# A nanobody against a bacterial deaminase, swap by swap

The surface this nanobody covers on its target, a bacterial deaminase, is built around a helix with exposed hydrophobic side chains. Strands run alongside it, and the neighbouring strands and loops add polar and charged groups.

Target sequence, possibly one domain of the enzyme: MTKKDKTYFNAARAVSEMSDFEKHHIGCVVVYGHRIISSGCNIMKTHPLQKELNKERFDGDTNHFLHAETSALLPLINRKDINWKDVQVYIYREWKDGTKAISKPCPGCRKLIKSLGIKKINYTTDNGYIQETFD

Starting nanobody: QVQLVESGGGLVQPGGRLRLSCAASGFSLADKAVQWYRQSPGTERELVAAIIMVAGFGDYGDSVKGRFTISRDNAKTTVYLEMNSLKPEDTATYYCSARYEGTRYWGRGTQVTVSS

Backbone model:
Amino acid sequence: MTKKDKTYFNAARAVSEMSDFEKHHIGCVVVYGHRIISSGCNIMKTHPLQKELNKERFDGDTNHFLHAETSALLPLINRKDINWKDVQVYIYREWKDGTKAISKPCPGCRKLIKSLGIKKINYTTDNGYIQETFD
Amino acid sequence: QVQLVESGGGLVQPGGRLRLSCAASGFSLADKAVQWYRQSPGTERELVAAIIMVAGFGDYGDSVKGRFTISRDNAKTTVYLEMNSLKPEDTATYYCSARYEGTRYWGRGTQVTVSS
């Protein structure tokens, strides 16, 4: 994990603490051109895009609250000045007590990320971090 | 004693400028996201701006984009909200907020009044 990767995970952690969820906090930063261009956390607010993405899930979630990834990417979806293959996403999850947790994107959020053309995602595990590259 | 302290509010004419400051005591802001909220009587608190302190990245509510700038000092101890082109609808109490050890803290607020 590079020094820049650590900086972006630290930024995603700071964003996670903005979450209004009770049990777990997830933060996401979107990086382009070696700088953060958007951020978002999991929010107890519904959105039609999240509802559509949730069709990839089994659990029948009817709330469709915004995930951190969706919150961070929504402002950018219609931007035409982004070369999406050069975008990276950093996702940090923690429990209410501050301990790190797995933040692997759900199937819906993974579909969104791939459909935009993003090739590289970075997320937390219980004991570390994973960098995943899509072909 | 954990607290957040805002300063810099006041009375200003439409089109005017103000700079708000926020500092913490009892904890460090350096690894936090820090938010400015505002609230007028009879309304819910509205998120105005937020800054990721480690990165200096700021984001804004739609009603203030292009007019307000959130920033911090190099030492990451103070957060600023620079308010330009102020309008009467910006009249509110402005609160600084951050989460520390699972708890969200709020300052007492600083009053901004935009009036002829």
């Amino acid at each position: 994990m590079t020094k820049k990767d650590k900086t972006y995970f630290n930024a995603a952690r700071a964003v996670s603490e903005m979450s209004d969820f009770e049990k777990h906090h997830i933060g996401c930063v979107v990086v382009y051109g070696h700088r953060i261009i958007s951020s978002g956390c999991n929010i107890m607010k519904t959105h039609p895009l999240q509802k559509e993405l949730n069709k990839e899930r089994f659990d029948g979630d009817t709330n469709h609250f915004l995930h951190a990834e969706t919150s961070a990417l929504l402002p950018l979806i219609n931007r035409k000045d982004i070369n999406w293959k050069d975008v990276q996403v950093y996702i940090y999850r923690e429990w209410k007590d501050g301990t790190k947790a797995i933040s692997k994107p759900c199937p819906g959020c993974r579909k969104l990320i791939k459909s935009l053309g993003i090739k590289k995602i970075n997320y937390t595990t219980d004991n570390g971090y994973i960098q995943e590259t899509f072909d | 004693q954990v607290q957040l302290v805002e300063s810099g509010g006041g009375l200003v004419q439409p089109g005017g400028r103000l700079r708000l400051s926020c500092a913490a005591s009892g904890f460090s802001l350096a690894d936090k996201a820090v938010q400015w909220y505002r609230q007028s009587p009879g309304t819910e608190r509205e998120l105005v701006a937020a800054i990721i302190m480690v990165a200096g990245f700021g984001d804004y509510g739609d009603s203030v984009k292009g007019r307000f700038t959130i920033s911090r000092d190099n030492a990451k101890t103070t957060v600023y909200l620079e308010m330009n082109s102020l309008k009467p609808e910006d009249t509110a109490t402005y609160y600084c907020s951050a989460r520390y050890e699972g708890t969200r803290y709020w300052g007492r607020g600083t009053q901004v009044t935009v009036s002829s």

Numbering runs sequentially along each chain rather than following an antibody scheme. At the outset, the binder's Ala33, Gln35 and Ala50 gather around the target's Met18. Binder Ile52 and Val54 lie further along the same helix, Phe57 rests on a strand, and Arg99 and Arg104 hydrogen-bond to the backbone at the helix's end.

All structures and binding effects here are computed, and only experiments could confirm them. Every swap is in the binder, and each mutant is built on and compared with the best design so far, the incumbent.

## 1. F57H and G102W

Phe57 in CDR2 lies against the target's Ile36, Ile37 and Ser38, while Gly102 in CDR3 only grazes target Lys96. With both swaps, computed binding goes up, and this mutant becomes the incumbent.

His57 stays against both isoleucines and hydrogen-bonds to the Ile36 backbone. Trp102 spreads over the target's Lys23, His24, His25, Trp95 and Lys96, bonding to the Lys96 backbone. Elsewhere, binder Lys32 gains a salt bridge to target Glu17, and binder Asp59 a hydrogen bond to target Ser39. A polar ring suits an exposed strand backbone, and an indole covers far more surface than glycine, but the credit cannot be divided.

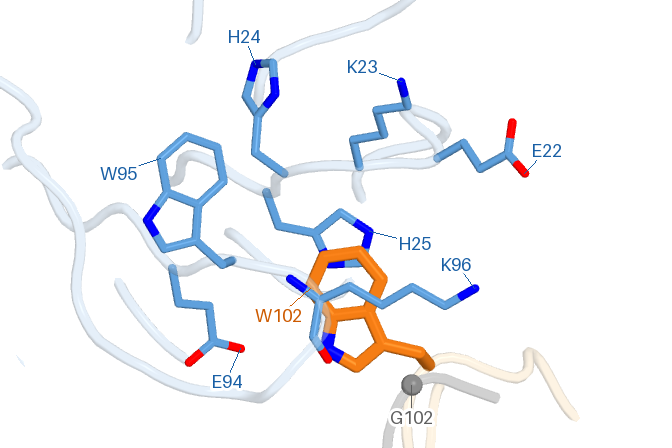
G102W near target Lys23, His24, His25, Trp95 and Lys96, with the old side chain gray, the new one orange and target residues blue. Dashes in these pictures mark polar contacts in a single prediction; a bond that most other predictions lack is treated as absent in the text.

## 2. D31P and D59L

Asp31 in CDR1 brushes the target's Arg13, Ala14 and Glu17, and Asp59 in CDR2 hydrogen-bonds to target Ser39. Predicted binding is sharply reduced, so the incumbent stays.

The mutant finds no reliable placement on the target. Leucine's side chain cannot bond to a serine, and proline could distort CDR1; either or both may be responsible.

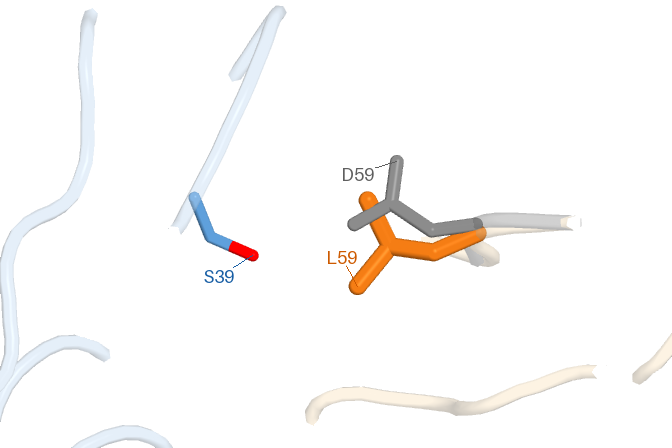
D59L beside target Ser39, laid onto the incumbent's pose.

## 3. A33F and Q35F

Ala33 sits against the target's Ala14 and Met18, and Gln35, also in CDR1, meets the same methionine. The pair of phenylalanines is predicted to be very damaging and is dropped.

No convincing complex emerges. Aromatic rings often pair well with methionine, but here they probably need more room than the helix leaves.

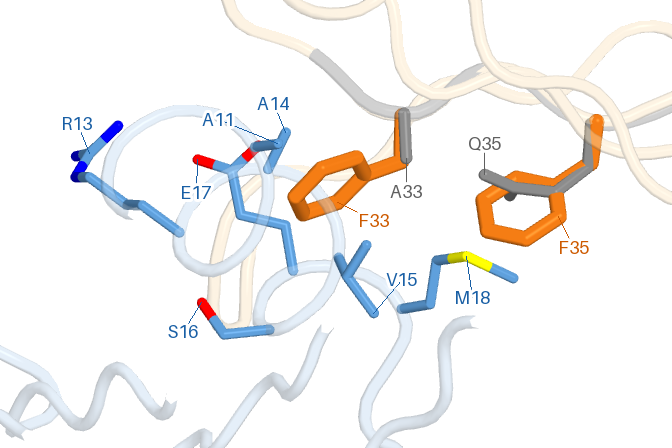
A33F and Q35F near target Ala14, Val15, Glu17 and Met18, laid onto the incumbent's pose.

## 4. Q35R

Here Gln35, which rests on target Met18, changes alone. The mutant scores far below the incumbent in predicted binding and is set aside.

Its position on the target cannot be settled. Arginine is longer and would bring a charge against a hydrophobic side chain. Together with the phenylalanine mutant, this suggests a snug site.

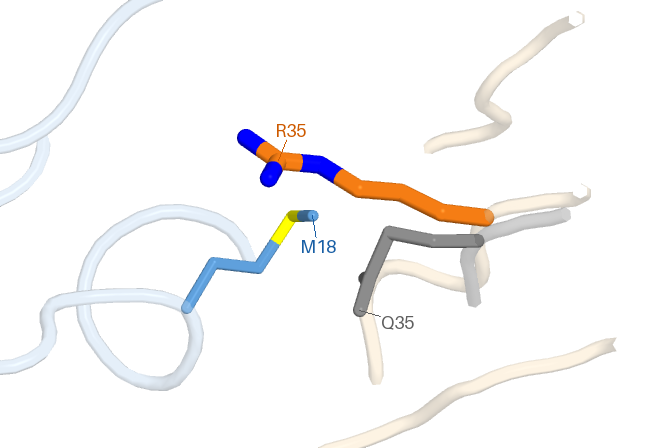
Q35R next to target Met18.

## 5. E101R

Glu101 in CDR3 has no lasting contact with the target. Reversing its charge is predicted to be helpful, and the mutant takes over as incumbent.

Arg101 makes no stable contact either, and binder Trp102 actually loses its hydrogen bond to the target's Lys96 backbone. The contacts do not explain the gain; longer-range electrostatics or a change in loop shape are only possibilities.

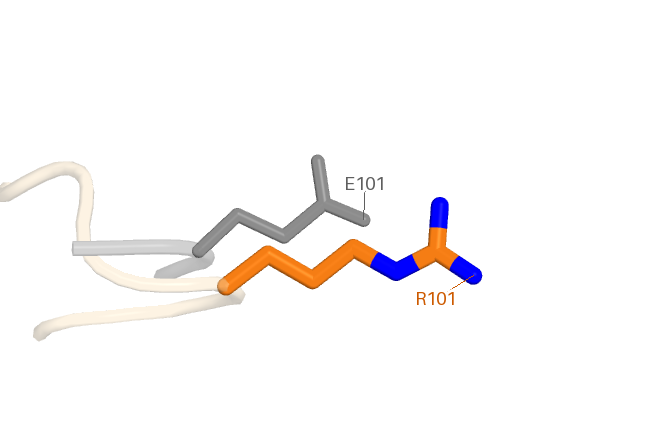
E101R, with no target residue close enough to be drawn.

## 6. K32Y

Lys32 in CDR1 forms a salt bridge with target Glu17, but also sits near the like charge of target Arg13. With tyrosine there, computed binding goes down steeply, and the lysine is kept.

Tyr32 only skims the target's Arg13 and Ala14, although binder Asp31 picks up a backbone hydrogen bond with Arg13. The salt bridge is apparently worth more than relief from the nearby repulsion.

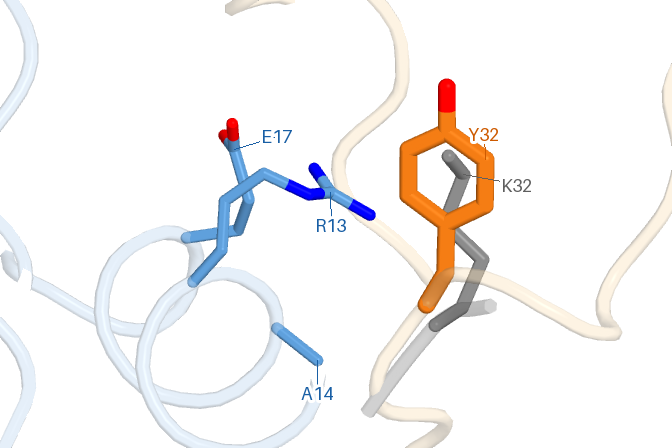
K32Y among target Arg13, Ala14 and Glu17.

## 7. I52L

Ile52 in CDR2 nestles against Ala11 and Val15 on the target helix. Moving to its isomer is predicted to be very harmful, and the incumbent stands.

Leu52 keeps Val15 but loses Ala11. The binder also loses the Lys32 salt bridge, Ala50's contact with target Met18 and Val54's with target Ala11. Leucine branches one carbon further out than isoleucine, and that difference in shape seems enough to unseat its neighbours from the helix.

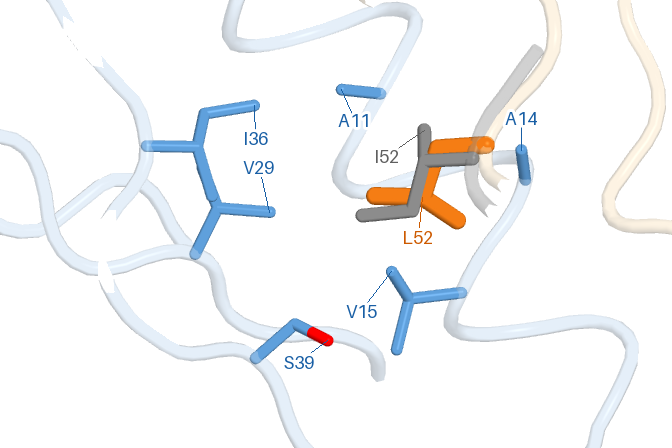
I52L with target Ala11, Ala14, Val15 and Ile36.

## 8. D31K and I52L

The leucine swap returns, now paired with lysine at position 31. In the incumbent, Ile52 covers target Ala11 and Val15, and Asp31 just reaches target Ala14. Predicted binding is greatly reduced, and neither swap is kept.

Lys31 is as peripheral as the aspartate was. Leu52 meets target Ala14 and Val15, and binder Val54 again comes off Ala11. Binder Trp102 and Arg104 gain hydrogen bonds to the target backbone, evidently without compensating. Leucine is the likelier cause, given its effect alone.

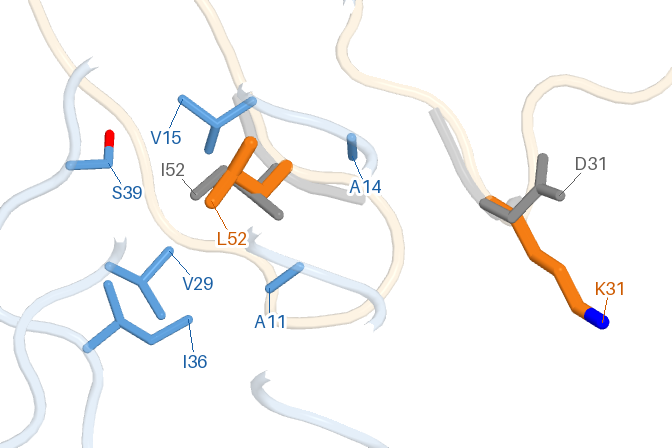
I52L and D31K, with target Ala11, Ala14, Val15 and Ile36 drawn.

## 9. K32F and Q35P

These swaps replace Lys32, the partner of target Glu17, and Gln35, which leans on target Met18. Computed binding goes down a long way, leaving the incumbent in place.

Phe32 makes only glancing contact with target Ala14, and Pro35 hardly reaches Met18. Binder Trp102 shifts from target Lys23 and His24 toward Gly98, and Arg104 bonds to the target's Glu17 backbone. The missing salt bridge echoes K32Y, though a proline in a binder strand may carry its own cost.

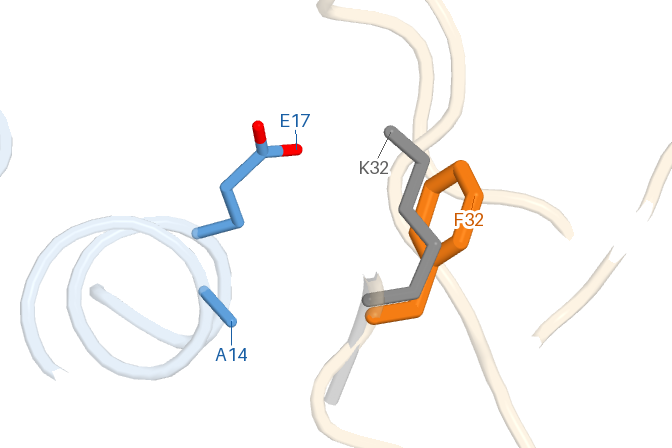
K32F near target Ala14 and Glu17.

## 10. A50W

Ala50 in CDR2 offers just a methyl group to target Met18. Tryptophan is predicted to be advantageous here, giving a new incumbent.

Trp50 keeps the Met18 contact and hydrogen-bonds to target Ser39. Binder Asp59 adds a bond to the Ser39 backbone, and Arg104 one to the target's Glu17 backbone. This side of the methionine appears to have room, and an indole suits it, with a broad face for Met18 and an NH for the serine.

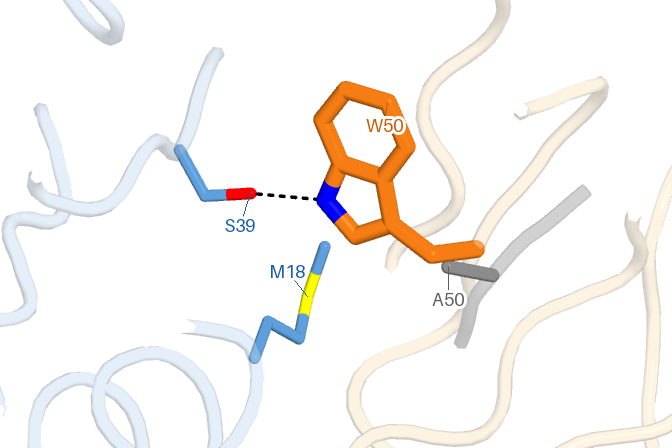
A50W with target Met18 and Ser39.

## 11. D31G and A33G

Asp31 lightly touches target Ala14, while Ala33 fits against both Ala14 and Met18. The double glycine mutant scores well below the incumbent in computed binding and goes no further.

Gly31 remains marginal, and Gly33 loses Met18, only brushing target Ala14 and Glu17. Binder Asp59 lets go of target Ser39, and Arg104 loses its bond to the Met18 backbone. A cavity at position 33 or a floppier CDR1 could account for this, but the swaps are not separated.

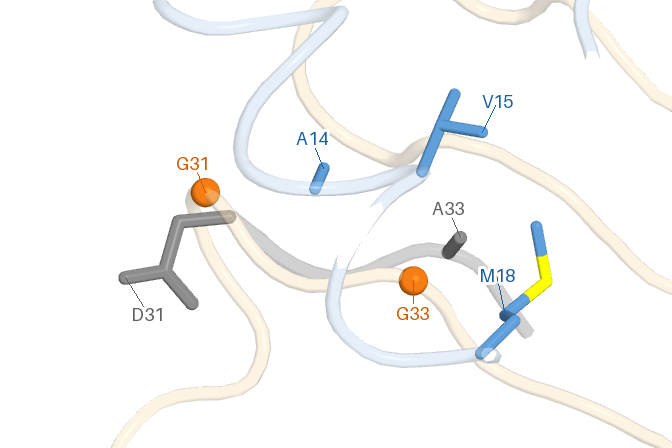
A33G and D31G, with target Ala14, Val15 and Met18 drawn.

## 12. S28T

Ser28 in CDR1 makes no consistent contact with the target. Threonine is predicted to be harmless but no better, so the serine stays.

Thr28 does not engage the target either, and an extra methyl away from the interface presumably has little to disturb.

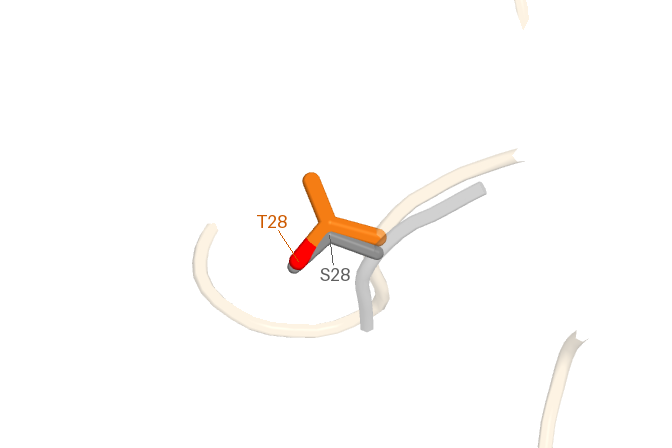
S28T, with no target residue within drawing range.

## 13. W102P

In the incumbent, Trp102 lies on the target's His25, Trp95 and Lys96 and bonds to the Lys96 backbone. With proline, predicted binding is essentially unchanged, and the tryptophan is retained.

Pro102 has no persistent target contact, but binder Arg101 steps in, forming a salt bridge with target Glu94 and hydrogen bonds to His25 and the Lys96 backbone. The loop seems able to trade aromatic packing for polar contacts on this patch.

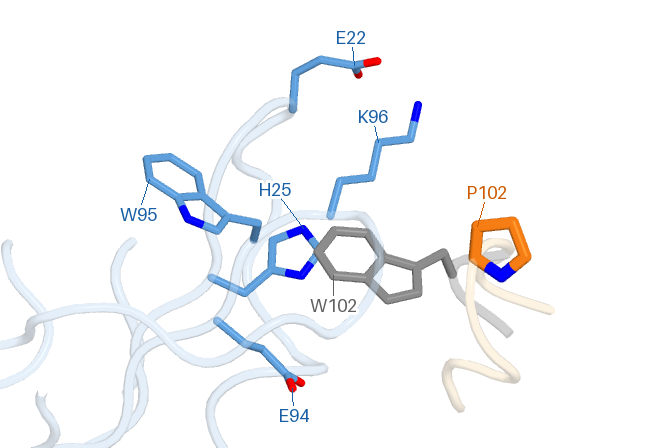
W102P near target His25, Glu94, Trp95 and Lys96.

## 14. D59Y

Asp59 hydrogen-bonds to both the side chain and the backbone of target Ser39. Tyrosine is predicted to be highly damaging and is not carried forward.

Tyr59 still bonds to the serine, but not to its backbone. Binder Trp50 gains target Val15 but loses Ser39, His57 comes off target Ile37, and Arg104 loses its bond to the Glu17 backbone. A compact carboxylate probably fits this network in a way that a long ring cannot.

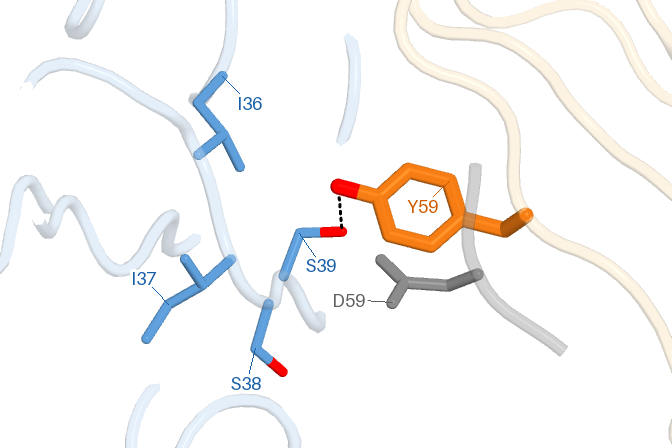
D59Y beside target Ile36, Ile37, Ser38 and Ser39.

## 15. I52L and W102G

Ile52 covers the target's Ala11 and Val15, and Trp102 its His25, Trp95 and Lys96. When both are replaced, computed binding goes down heavily, and the incumbent holds.

No trustworthy bound arrangement is found. Leucine was already costly alone, and glycine removes the indole without offering proline's rigidity, though its share of the loss is unknown.

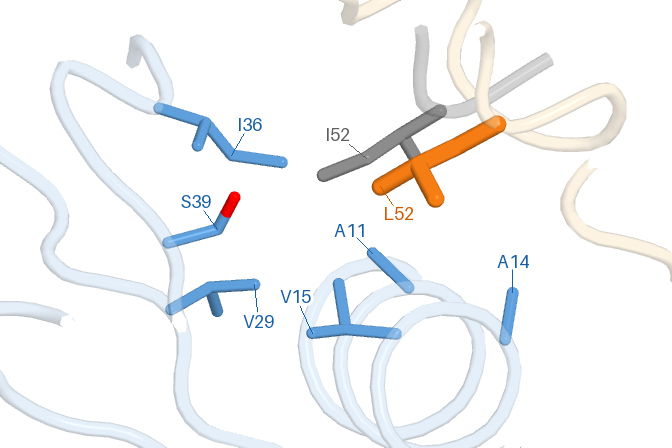
I52L near target Ala11, Ala14, Val15 and Ile36.

## What this target wants

The best design is mutant 10, carrying A50W, F57H, E101R and G102W. Its predicted binding is far above that of the start, and its interface is modelled with confidence.

Final nanobody: QVQLVESGGGLVQPGGRLRLSCAASGFSLADKAVQWYRQSPGTERELVAWIIMVAGHGDYGDSVKGRFTISRDNAKTTVYLEMNSLKPEDTATYYCSARYRWTRYWGRGTQVTVSS

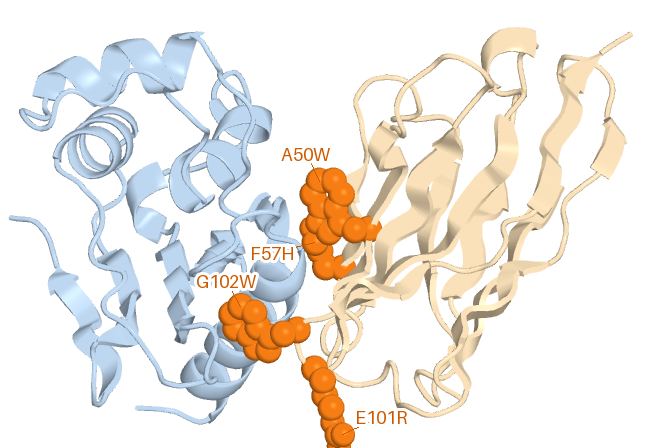
The final complex, with the target pale blue, the binder pale orange and the side chains that differ from the start as orange spheres.

The predictions favor a close fit to the target helix. Around its Met18, they keep a small Ala33 and a neutral Gln35 and put the bulk at binder position 50, as tryptophan. The target's Ala11 and Val15 are best served by the branched Ile52, with Val54 alongside.

Polar contacts frame this core. The favored binder pairs a positive Lys32 with target Glu17, a short acidic Asp59 with target Ser39, and His57 with the target's Ile36 backbone. Arg99 and Arg104 hold the backbone at the helix's end, though neither was varied. Arginine is preferred to glutamate at binder position 101, and with it present, either tryptophan or proline serves at 102.

The swaps to avoid, by these predictions, are leucine at binder position 52, arginine at 35, and tyrosine at 32 or 59. Making 33 and 35 both aromatic, or 31 and 33 both glycine, is also disfavored.